# Reading a minibinder's interface with a CcmA-like protein

The target, a Methanomicrobiales protein resembling the cell-shape protein CcmA, has this sequence: MKVYRHGDTYIAPNGSFFDGNVKIDGNFIVPAETHVWGNMVVAGCLELGPGSTVGGSIEAASIVIGHDARIKGPVRVSETATICDNACLHSIRAGGDITLRPGVRIGDVNSAETIFVYGKVTSERLFGRAVKVYGI

The starting design is a 79-residue minibinder: MKVTKTYEFLAHDGDGISRVELNMPRPEDDDPELREIVMDYIYDLLDQSENEGRPVPLKTVKRLLEIIEKFPEMEPVEL

Predicted starting complex, target first:
Amino acid sequence: MKVYRHGDTYIAPNGSFFDGNVKIDGNFIVPAETHVWGNMVVAGCLELGPGSTVGGSIEAASIVIGHDARIKGPVRVSETATICDNACLHSIRAGGDITLRPGVRIGDVNSAETIFVYGKVTSERLFGRAVKVYGI
Amino acid sequence: MKVTKTYEFLAHDGDGISRVELNMPRPEDDDPELREIVMDYIYDLLDQSENEGRPVPLKTVKRLLEIIEKFPEMEPVEL
Repeated sequence: MKVYRHGDTYIAPNGSFFDGNVKIDGNFIVPAETHVWGNMVVAGCLELGPGSTVGGSIEAASIVIGHDARIKGPVRVSETATICDNACLHSIRAGGDITLRPGVRIGDVNSAETIFVYGKVTSERLFGRAVKVYGI
Repeated sequence: MKVTKTYEFLAHDGDGISRVELNMPRPEDDDPELREIVMDYIYDLLDQSENEGRPVPLKTVKRLLEIIEKFPEMEPVEL
């Protein structure tokens, strides 16, 4: 699979499909509607484009999950996570802040810092140093 | 100062929402495929922000600026 690299940053082309596991030794930018069947291990920041799917788990330093993305396995990040509108996740654990945008559906959410909840979010349990909830 | 294309977004960053600018340089010798990847991403953000009224993640906007600045230096590799 062809990607573009400069230093520790990688970007996948439009329409990429990964039929297995992905390991990136750096930051990874994944455009919209990209499908990964396996697990992802990203040493730096993962930007998962809108509508993308991941069949397994994700481990990264930080993550931005685009709107309407679907992740079947658990997500673990050492720093921050931003979960954009209407994304659907199994669960998430972060060492830093977690932002949940409107329409997100997720199981357990665990942050060592603050969980920001915007609008209607469907979740099981929220564990954080603080949980801040904002209306629509 | 040369400003070739400016995009504005409603963006979120933690508990803040603000309007931000993305100034796109006009690369002349970049890879057309790489430019298409970035421009499609920008158009998706514009659609979300301006047509659907939903703020976009500020971190994504900042990352796109970094990629835009590095276009001539990025190279294809195999995973």

The site spans several target strands and their loops. The binder's two helices cover the area around target Tyr4, Ile29 and Pro50, its loops reach target Asp85 and Tyr118, and its C-terminal strand pairs with the target's N-terminal strand. All structures and binding effects here come from computation, not measurement.

## Lysine for Arg54, glutamine for Glu73, arginine for Leu79

Binder Arg54 forms a salt bridge with target Asp85, Glu73 hydrogen-bonds to target His6, and Leu79 nestles against target Val3 and Ile24. On a budget reserved for improvements, does replacing them with lysine, glutamine and arginine, respectively, qualify?

It does not; predicted binding falls sharply. Lys54 loses the salt bridge, Gln73 loses its side-chain hydrogen bond, and Arg79 only grazes target Met1. Any of these could contribute.

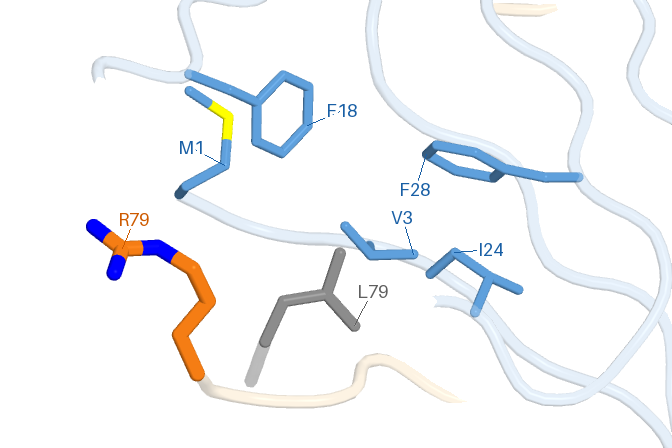
Arginine in place of binder Leu79 near target Met1, Val3 and Ile24, with the old side chain gray, the new one orange and target residues blue. Only one of the repeated predictions is pictured each time, with dashes for its possible hydrogen bonds; the description keeps to bonds found in a majority of the models.

## Phenylalanine for Ile67

Ile67, in the binder's second helix, rests against target Ile29. Should phenylalanine in its place go into an affinity-maturation round?

No; it seems to undermine predicted binding severely. The model finds no reliable bound arrangement, so new contacts are unknown. A rigid ring may be too bulky here.

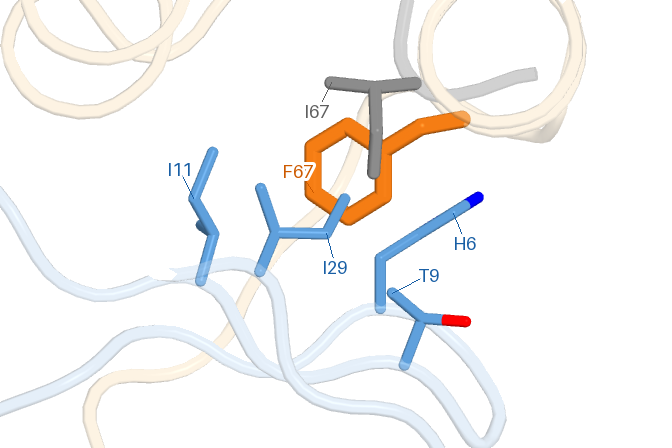
Phenylalanine in place of binder Ile67, with target Thr9, Ile11 and Ile29.

## Tyrosine for His12, histidine for Arg54, tyrosine for Arg63

Binder His12 leans on target Arg101, Arg54 pairs with target Asp85, and Arg63 lies across target Asn27, Ile29 and Glu47. Does a variant with tyrosine, histidine and tyrosine at these positions outperform the best design so far?

It is predicted to underperform badly, and its placement on the target is uncertain. Removing two arginines near acidic target residues may hurt, but the three effects cannot be separated.

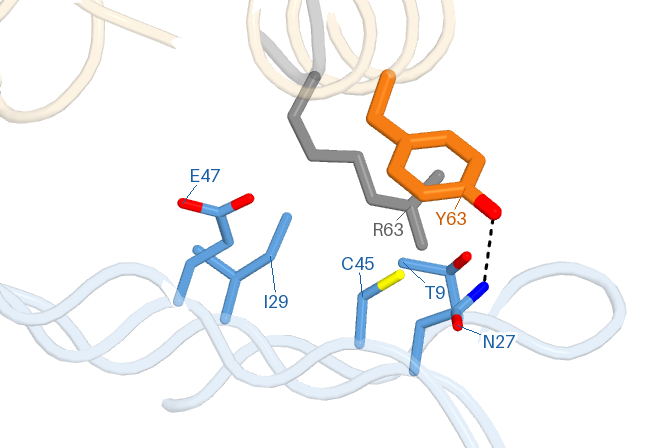
Tyrosine in place of binder Arg63, with target Asn27, Ile29 and Glu47.

## Tryptophan for Pro55

Pro55, in the loop between the binder's helices, touches target Arg101. How does tryptophan in its place change binding?

It greatly erodes predicted binding, leaving no trustworthy model of the complex. The loop may need proline's stiffness, or lack room for so large a ring.

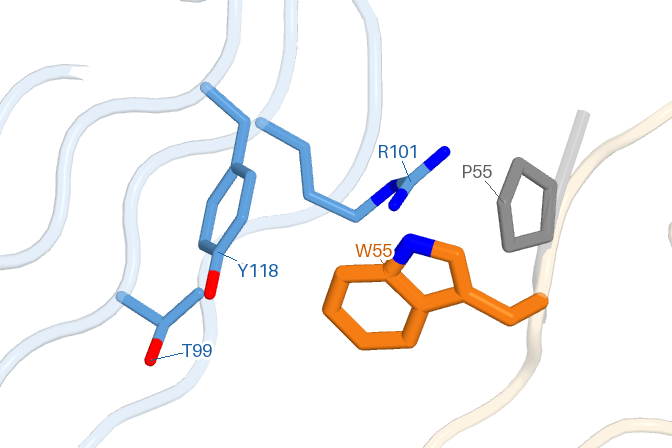
Tryptophan in place of binder Pro55, with target Thr99, Arg101 and Tyr118.

## Lysine for Leu79

Besides covering target Val3 and Ile24, binder Leu79 makes a backbone hydrogen bond with target Met1. With lysine in its place, does the binder hold more tightly or more loosely?

Much more loosely, by prediction, and no convincing bound structure emerges. Together with the earlier arginine variant, this suggests that the hydrophobic patch disfavors a positively charged side chain.

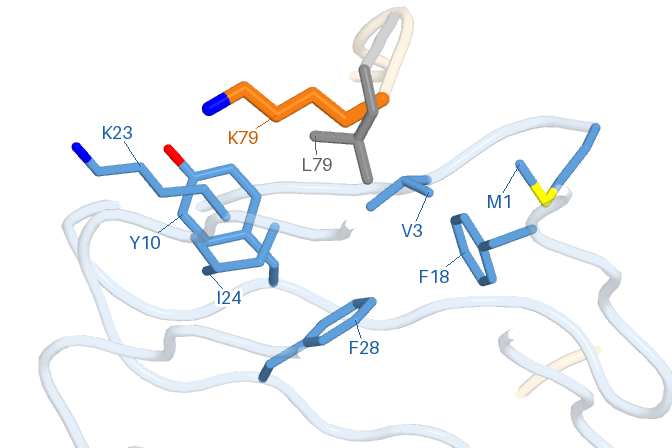
Lysine in place of binder Leu79, with target Met1, Val3, Phe18 and Ile24.

## Alanine for Lys70

Lys70, in the binder's second helix, lies against target His6. If only improvements can be funded, does alanine in its place qualify?

It qualifies; predicted binding goes up. Ala70 still touches target His6, while binder Arg63 loses contact with target Asn27. The contacts do not explain the gain, though alanine favors helices and removes a positive charge near target Arg5. Ala70 is carried forward.

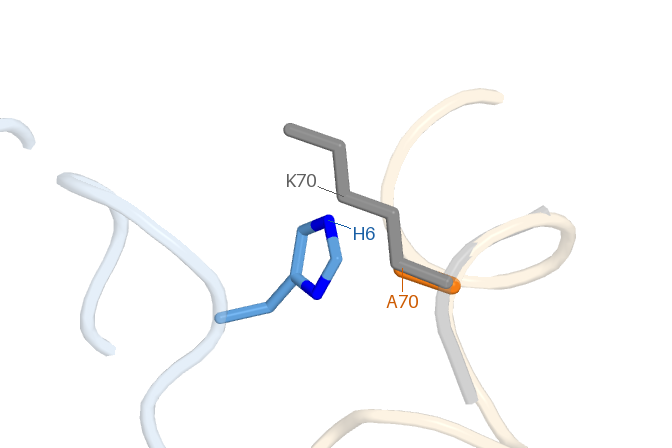
Alanine in place of binder Lys70, with target His6.

## Glutamate for Asp15, leucine for Asp44, asparagine for Arg54

In the best design so far, binder Asp15 hydrogen-bonds through its backbone to target Tyr118, Asp44 has no persistent partner, and Arg54 pairs with target Asp85. Should glutamate, leucine and asparagine, respectively, enter the maturation round?

No; they seem to weaken modelled binding greatly. Glu15 keeps its backbone bond but approaches the like-charged target Asp97, Leu44 merely brushes target Ala32, and Asn54 forms no salt bridge. Both repulsion and lost attraction are plausible causes.

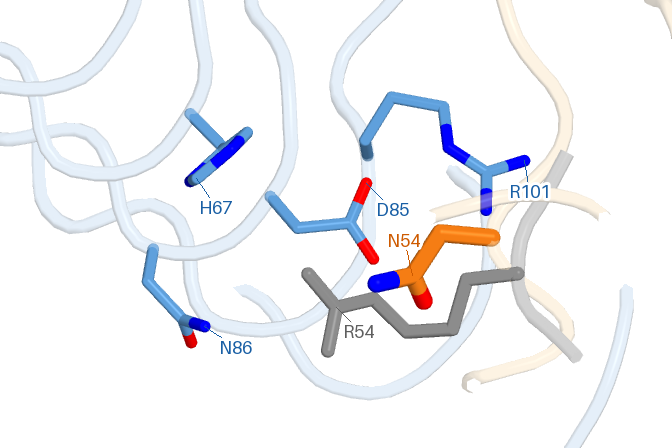
Asparagine in place of binder Arg54, with target Asp85, Asn86 and Arg101.

## Serine for Leu34, histidine for Arg54, alanine for Pro76

Binder Leu34 contacts target Tyr4, Pro76 contacts target Lys2 and Tyr4, and Arg54 bridges to target Asp85. Is it true that serine at 34, histidine at 54 and alanine at 76 outperform the best design so far?

No; the variant is predicted to underperform. Ser34 and Ala76 keep their partners, but His54 scarcely reaches target Asp85. The missing salt bridge is one suspect, and thinner packing around target Tyr4 is another.

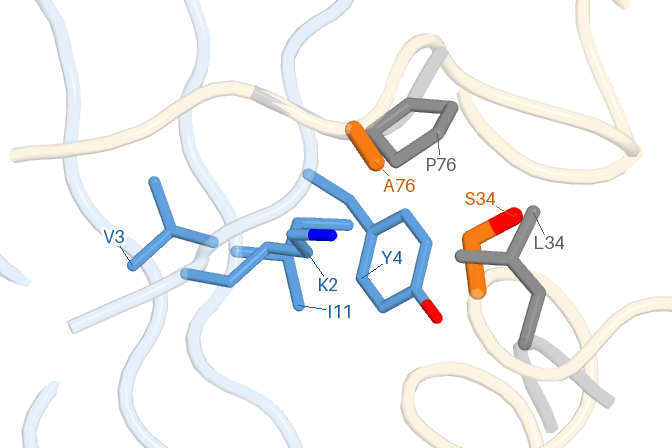
Serine in place of binder Leu34 and alanine in place of Pro76, with target Lys2, Val3 and Tyr4.

## Tyrosine for Glu33, histidine for Glu73, methionine for Val77

Binder Glu33 forms a salt bridge with target Lys2 and a hydrogen bond with target Tyr4. Glu73 bonds to target His6, and Val77 sits against target Val3, Arg5 and Tyr10. What do tyrosine, histidine and methionine, respectively, do to binding?

They erode predicted binding heavily. Tyr33 touches target Tyr4 without either polar bond, His73 hardly meets target His6, and Met77 keeps its backbone pairing but stops packing against target Val3. The cost may be shared.

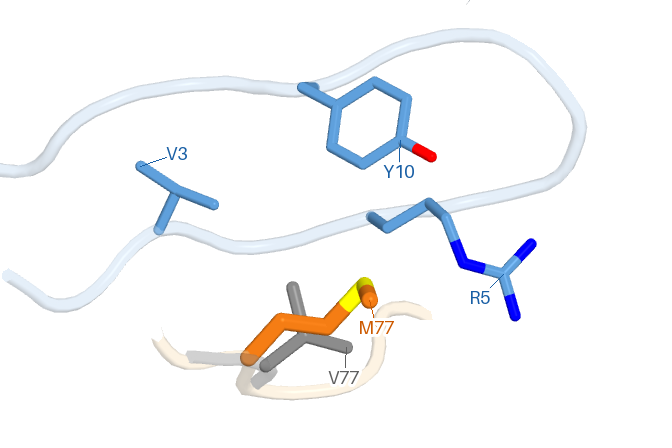
Methionine in place of binder Val77, with target Val3, Arg5 and Tyr10.

## Phenylalanine for Glu33, glutamate for Ile37, isoleucine for Arg54

Binder Ile37 fits against target Tyr4, Ile11 and Pro13, while Glu33 and Arg54 pair with target Lys2 and Asp85. Do phenylalanine at 33, glutamate at 37 and isoleucine at 54 tighten or loosen binding?

They loosen it greatly in the prediction. Phe33 finds no lasting partner, Glu37 trades hydrophobic packing for a hydrogen bond to the backbone of target Asn14, and Ile54 touches target His67 and Asp85. The new contacts probably cannot make up for the lost salt bridges and packing.

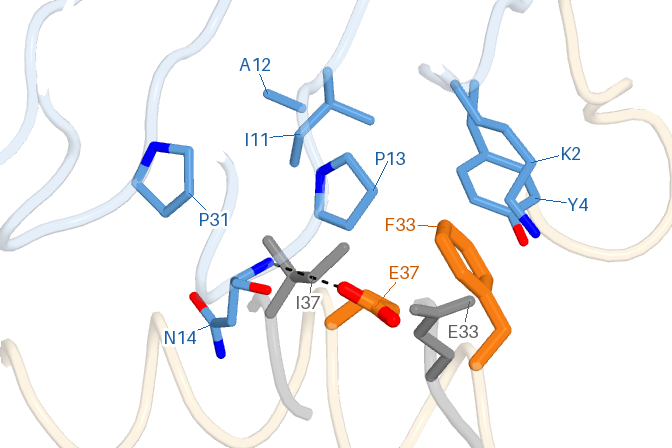
Glutamate in place of binder Ile37 and phenylalanine in place of Glu33, with target Lys2, Tyr4, Ile11 and Asn14.

## Aspartate for His12

His12, on the binder's first strand, rests on target Arg101. Does aspartate in its place earn a share of a budget kept for improvements?

It does not; computed binding drops steeply. Asp12 makes no stable contact, and binder Asp15 loses its backbone bond to target Tyr118. Although its charge complements arginine, aspartate may be too short to engage this surface.

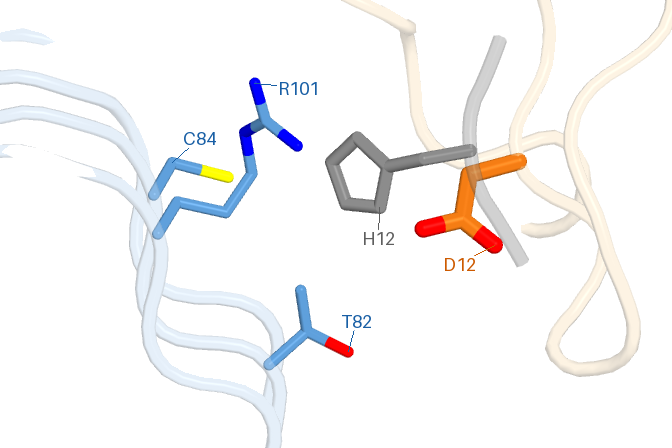
Aspartate in place of binder His12, with target Thr82, Cys84 and Arg101.

## Tyrosine for Glu52

Glu52, in the binder's first helix, has no persistent contact with the target. Should tyrosine in its place go into the maturation round?

Yes; it seems to boost predicted binding greatly. Tyr52 also stays clear of the target. Elsewhere, binder Asp15 exchanges its bond to target Tyr118 for one to target Tyr134, and binder Tyr41 gains a hydrogen bond to the backbone of target Val30. The effect is presumably indirect, perhaps through the binder's shape or charge. Tyr52 joins Ala70 in the best design so far.

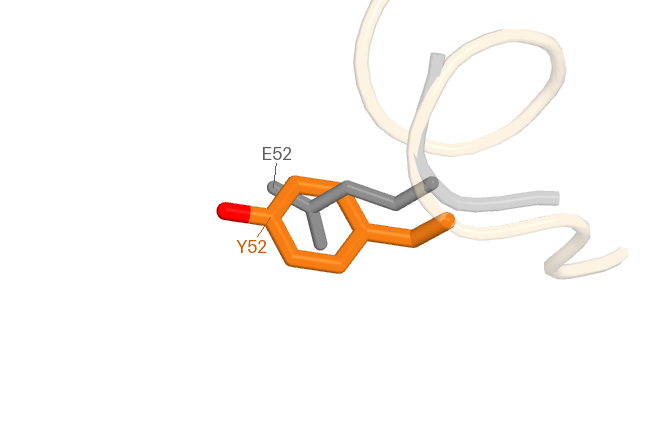
Tyrosine in place of binder Glu52, with no target residue near enough to draw.

## Isoleucine for Arg54

Binder Arg54 still packs against target Asp85 and forms a salt bridge with it. Does isoleucine in its place, as the only substitution, outperform the best design so far?

No; it is predicted to underperform by a wide margin. Ile54 touches target His67 and Asp85 but offers no charge. Every replacement tried here accompanies a predicted loss, even lysine, suggesting that arginine's reach and geometry matter along with its charge.

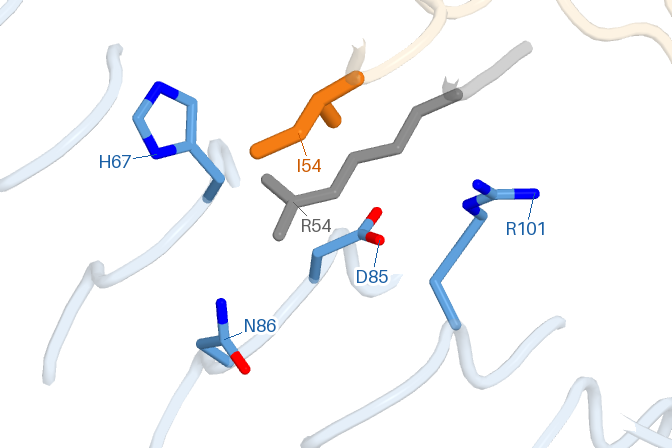
Isoleucine in place of binder Arg54, with target His67, Asp85 and Arg101.

## Glycine for Pro57

Pro57, in the loop before the binder's second helix, sits against target Val64, Thr82 and Cys84. How does glycine in its place affect binding?

It strongly erodes modelled binding. Gly57 has no lasting contact, and binder His12, Gly14 and Asp15 also lose target contacts. Proline probably both fills this hydrophobic spot and braces the loop.

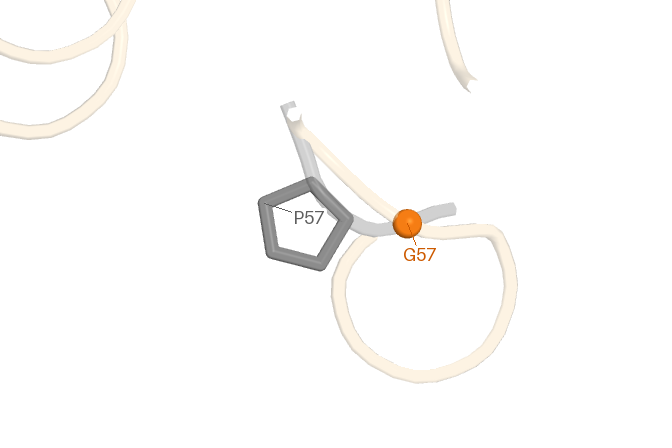
Glycine in place of binder Pro57, with the old binder overlaid on the new pose and no target residue near enough to draw.

## Glutamine for His12

Binder His12 again starts out against target Arg101. With glutamine in its place, is binding tighter or looser?

Neither; the variant is predicted to bind about as well. Gln12 hydrogen-bonds to target Arg101 and Tyr118, which may simply offset the loss of the ring's packing. His12 stays for the time being.

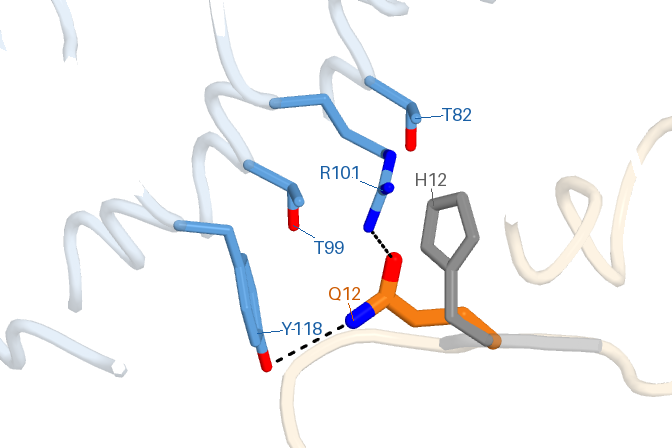
Glutamine in place of binder His12, with target Arg101 and Tyr118.

## Glutamate for Asp44

Asp44, in the binder's first helix, now touches target Pro50 and hydrogen-bonds to target His67. Does glutamate in its place qualify for the improvement budget?

It does not; predicted binding falls a long way. Glu44 lies against target Ala32 and Pro50 and loses target His67. The charge is unchanged, so aspartate's shorter length probably matters.

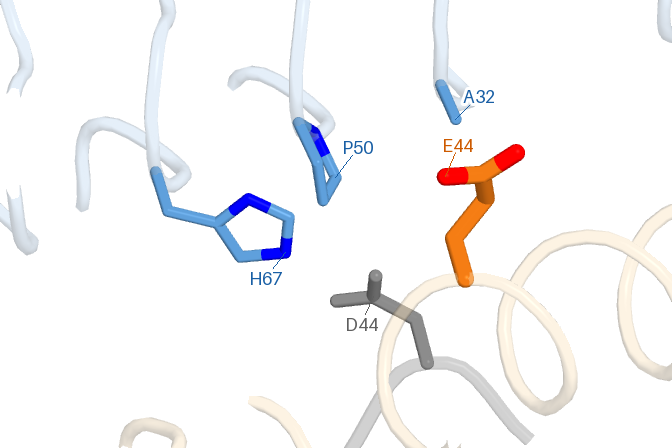
Glutamate in place of binder Asp44, with target Ala32, Pro50 and His67.

## Glycine for Met1, phenylalanine for His12, methionine for Phe71

Binder Met1 and Phe71 have no persistent target contacts, while His12 meets target Arg101. Should glycine at 1, phenylalanine at 12 and methionine at 71 enter the maturation round?

Yes; together they seem to boost predicted binding. Phe12 spreads across target Thr82, Thr99 and Arg101, and binder Gln48 gains a hydrogen bond to target His67. Gly1 and Met71 stay off the interface. Broader packing at 12 may help, but no variant isolates it, and the similar tyrosine appeared in a poorly scoring combination. All three substitutions are kept.

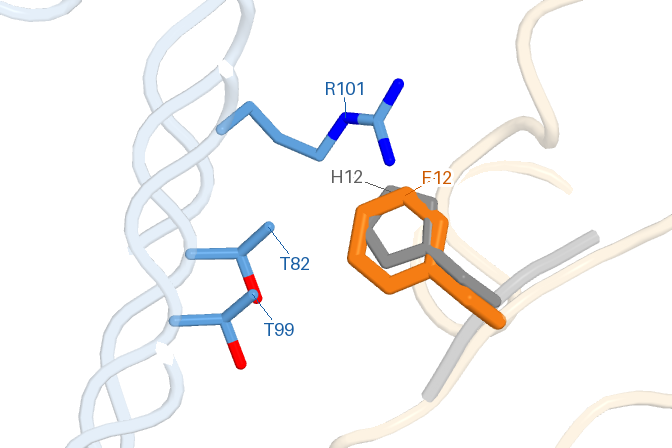
Phenylalanine in place of binder His12, with target Thr82, Thr99 and Arg101.

## What this target wants from a binder

The best design overall carries Gly1, Phe12, Tyr52, Ala70 and Met71, and is predicted to bind far better than the start: GKVTKTYEFLAFDGDGISRVELNMPRPEDDDPELREIVMDYIYDLLDQSENYGRPVPLKTVKRLLEIIEAMPEMEPVEL

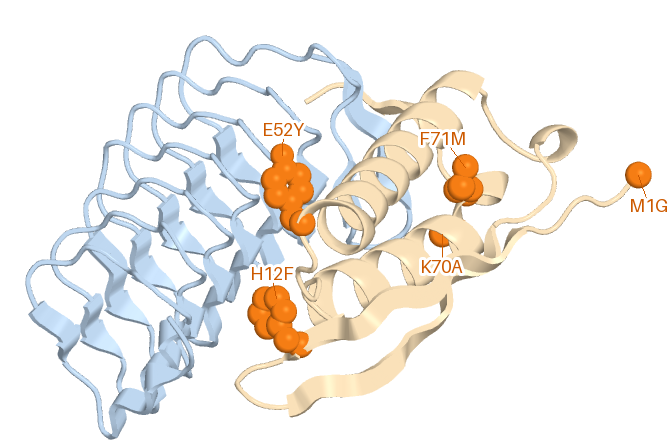
The final complex, with the target pale blue, the binder pale orange and side chains that differ from the start as orange spheres.

The predictions favor a binder whose C-terminal strand pairs with target Met1, Val3 and Arg5, ending in hydrophobic Leu79 against target Val3 and Ile24. They favor aliphatic Ile67 against target Ile29 and prolines at binder positions 55 and 57. Among polar contacts, they favor arginine at 54 for target Asp85 and the short aspartate at 44 for target His67. Binder Glu33, Ile37 and Glu73 also look worth keeping, though they are changed only in combinations.

The predictions further favor alanine at 70 and tyrosine at 52, the latter without direct contact. Binder position 12 accepts histidine, glutamine or, alongside its companion substitutions, phenylalanine. The changes to avoid are aspartate at 12, positive charge at 79, bulky aromatics at 55 or 67, glycine at 57, glutamate at 44 and giving up the arginine at 54.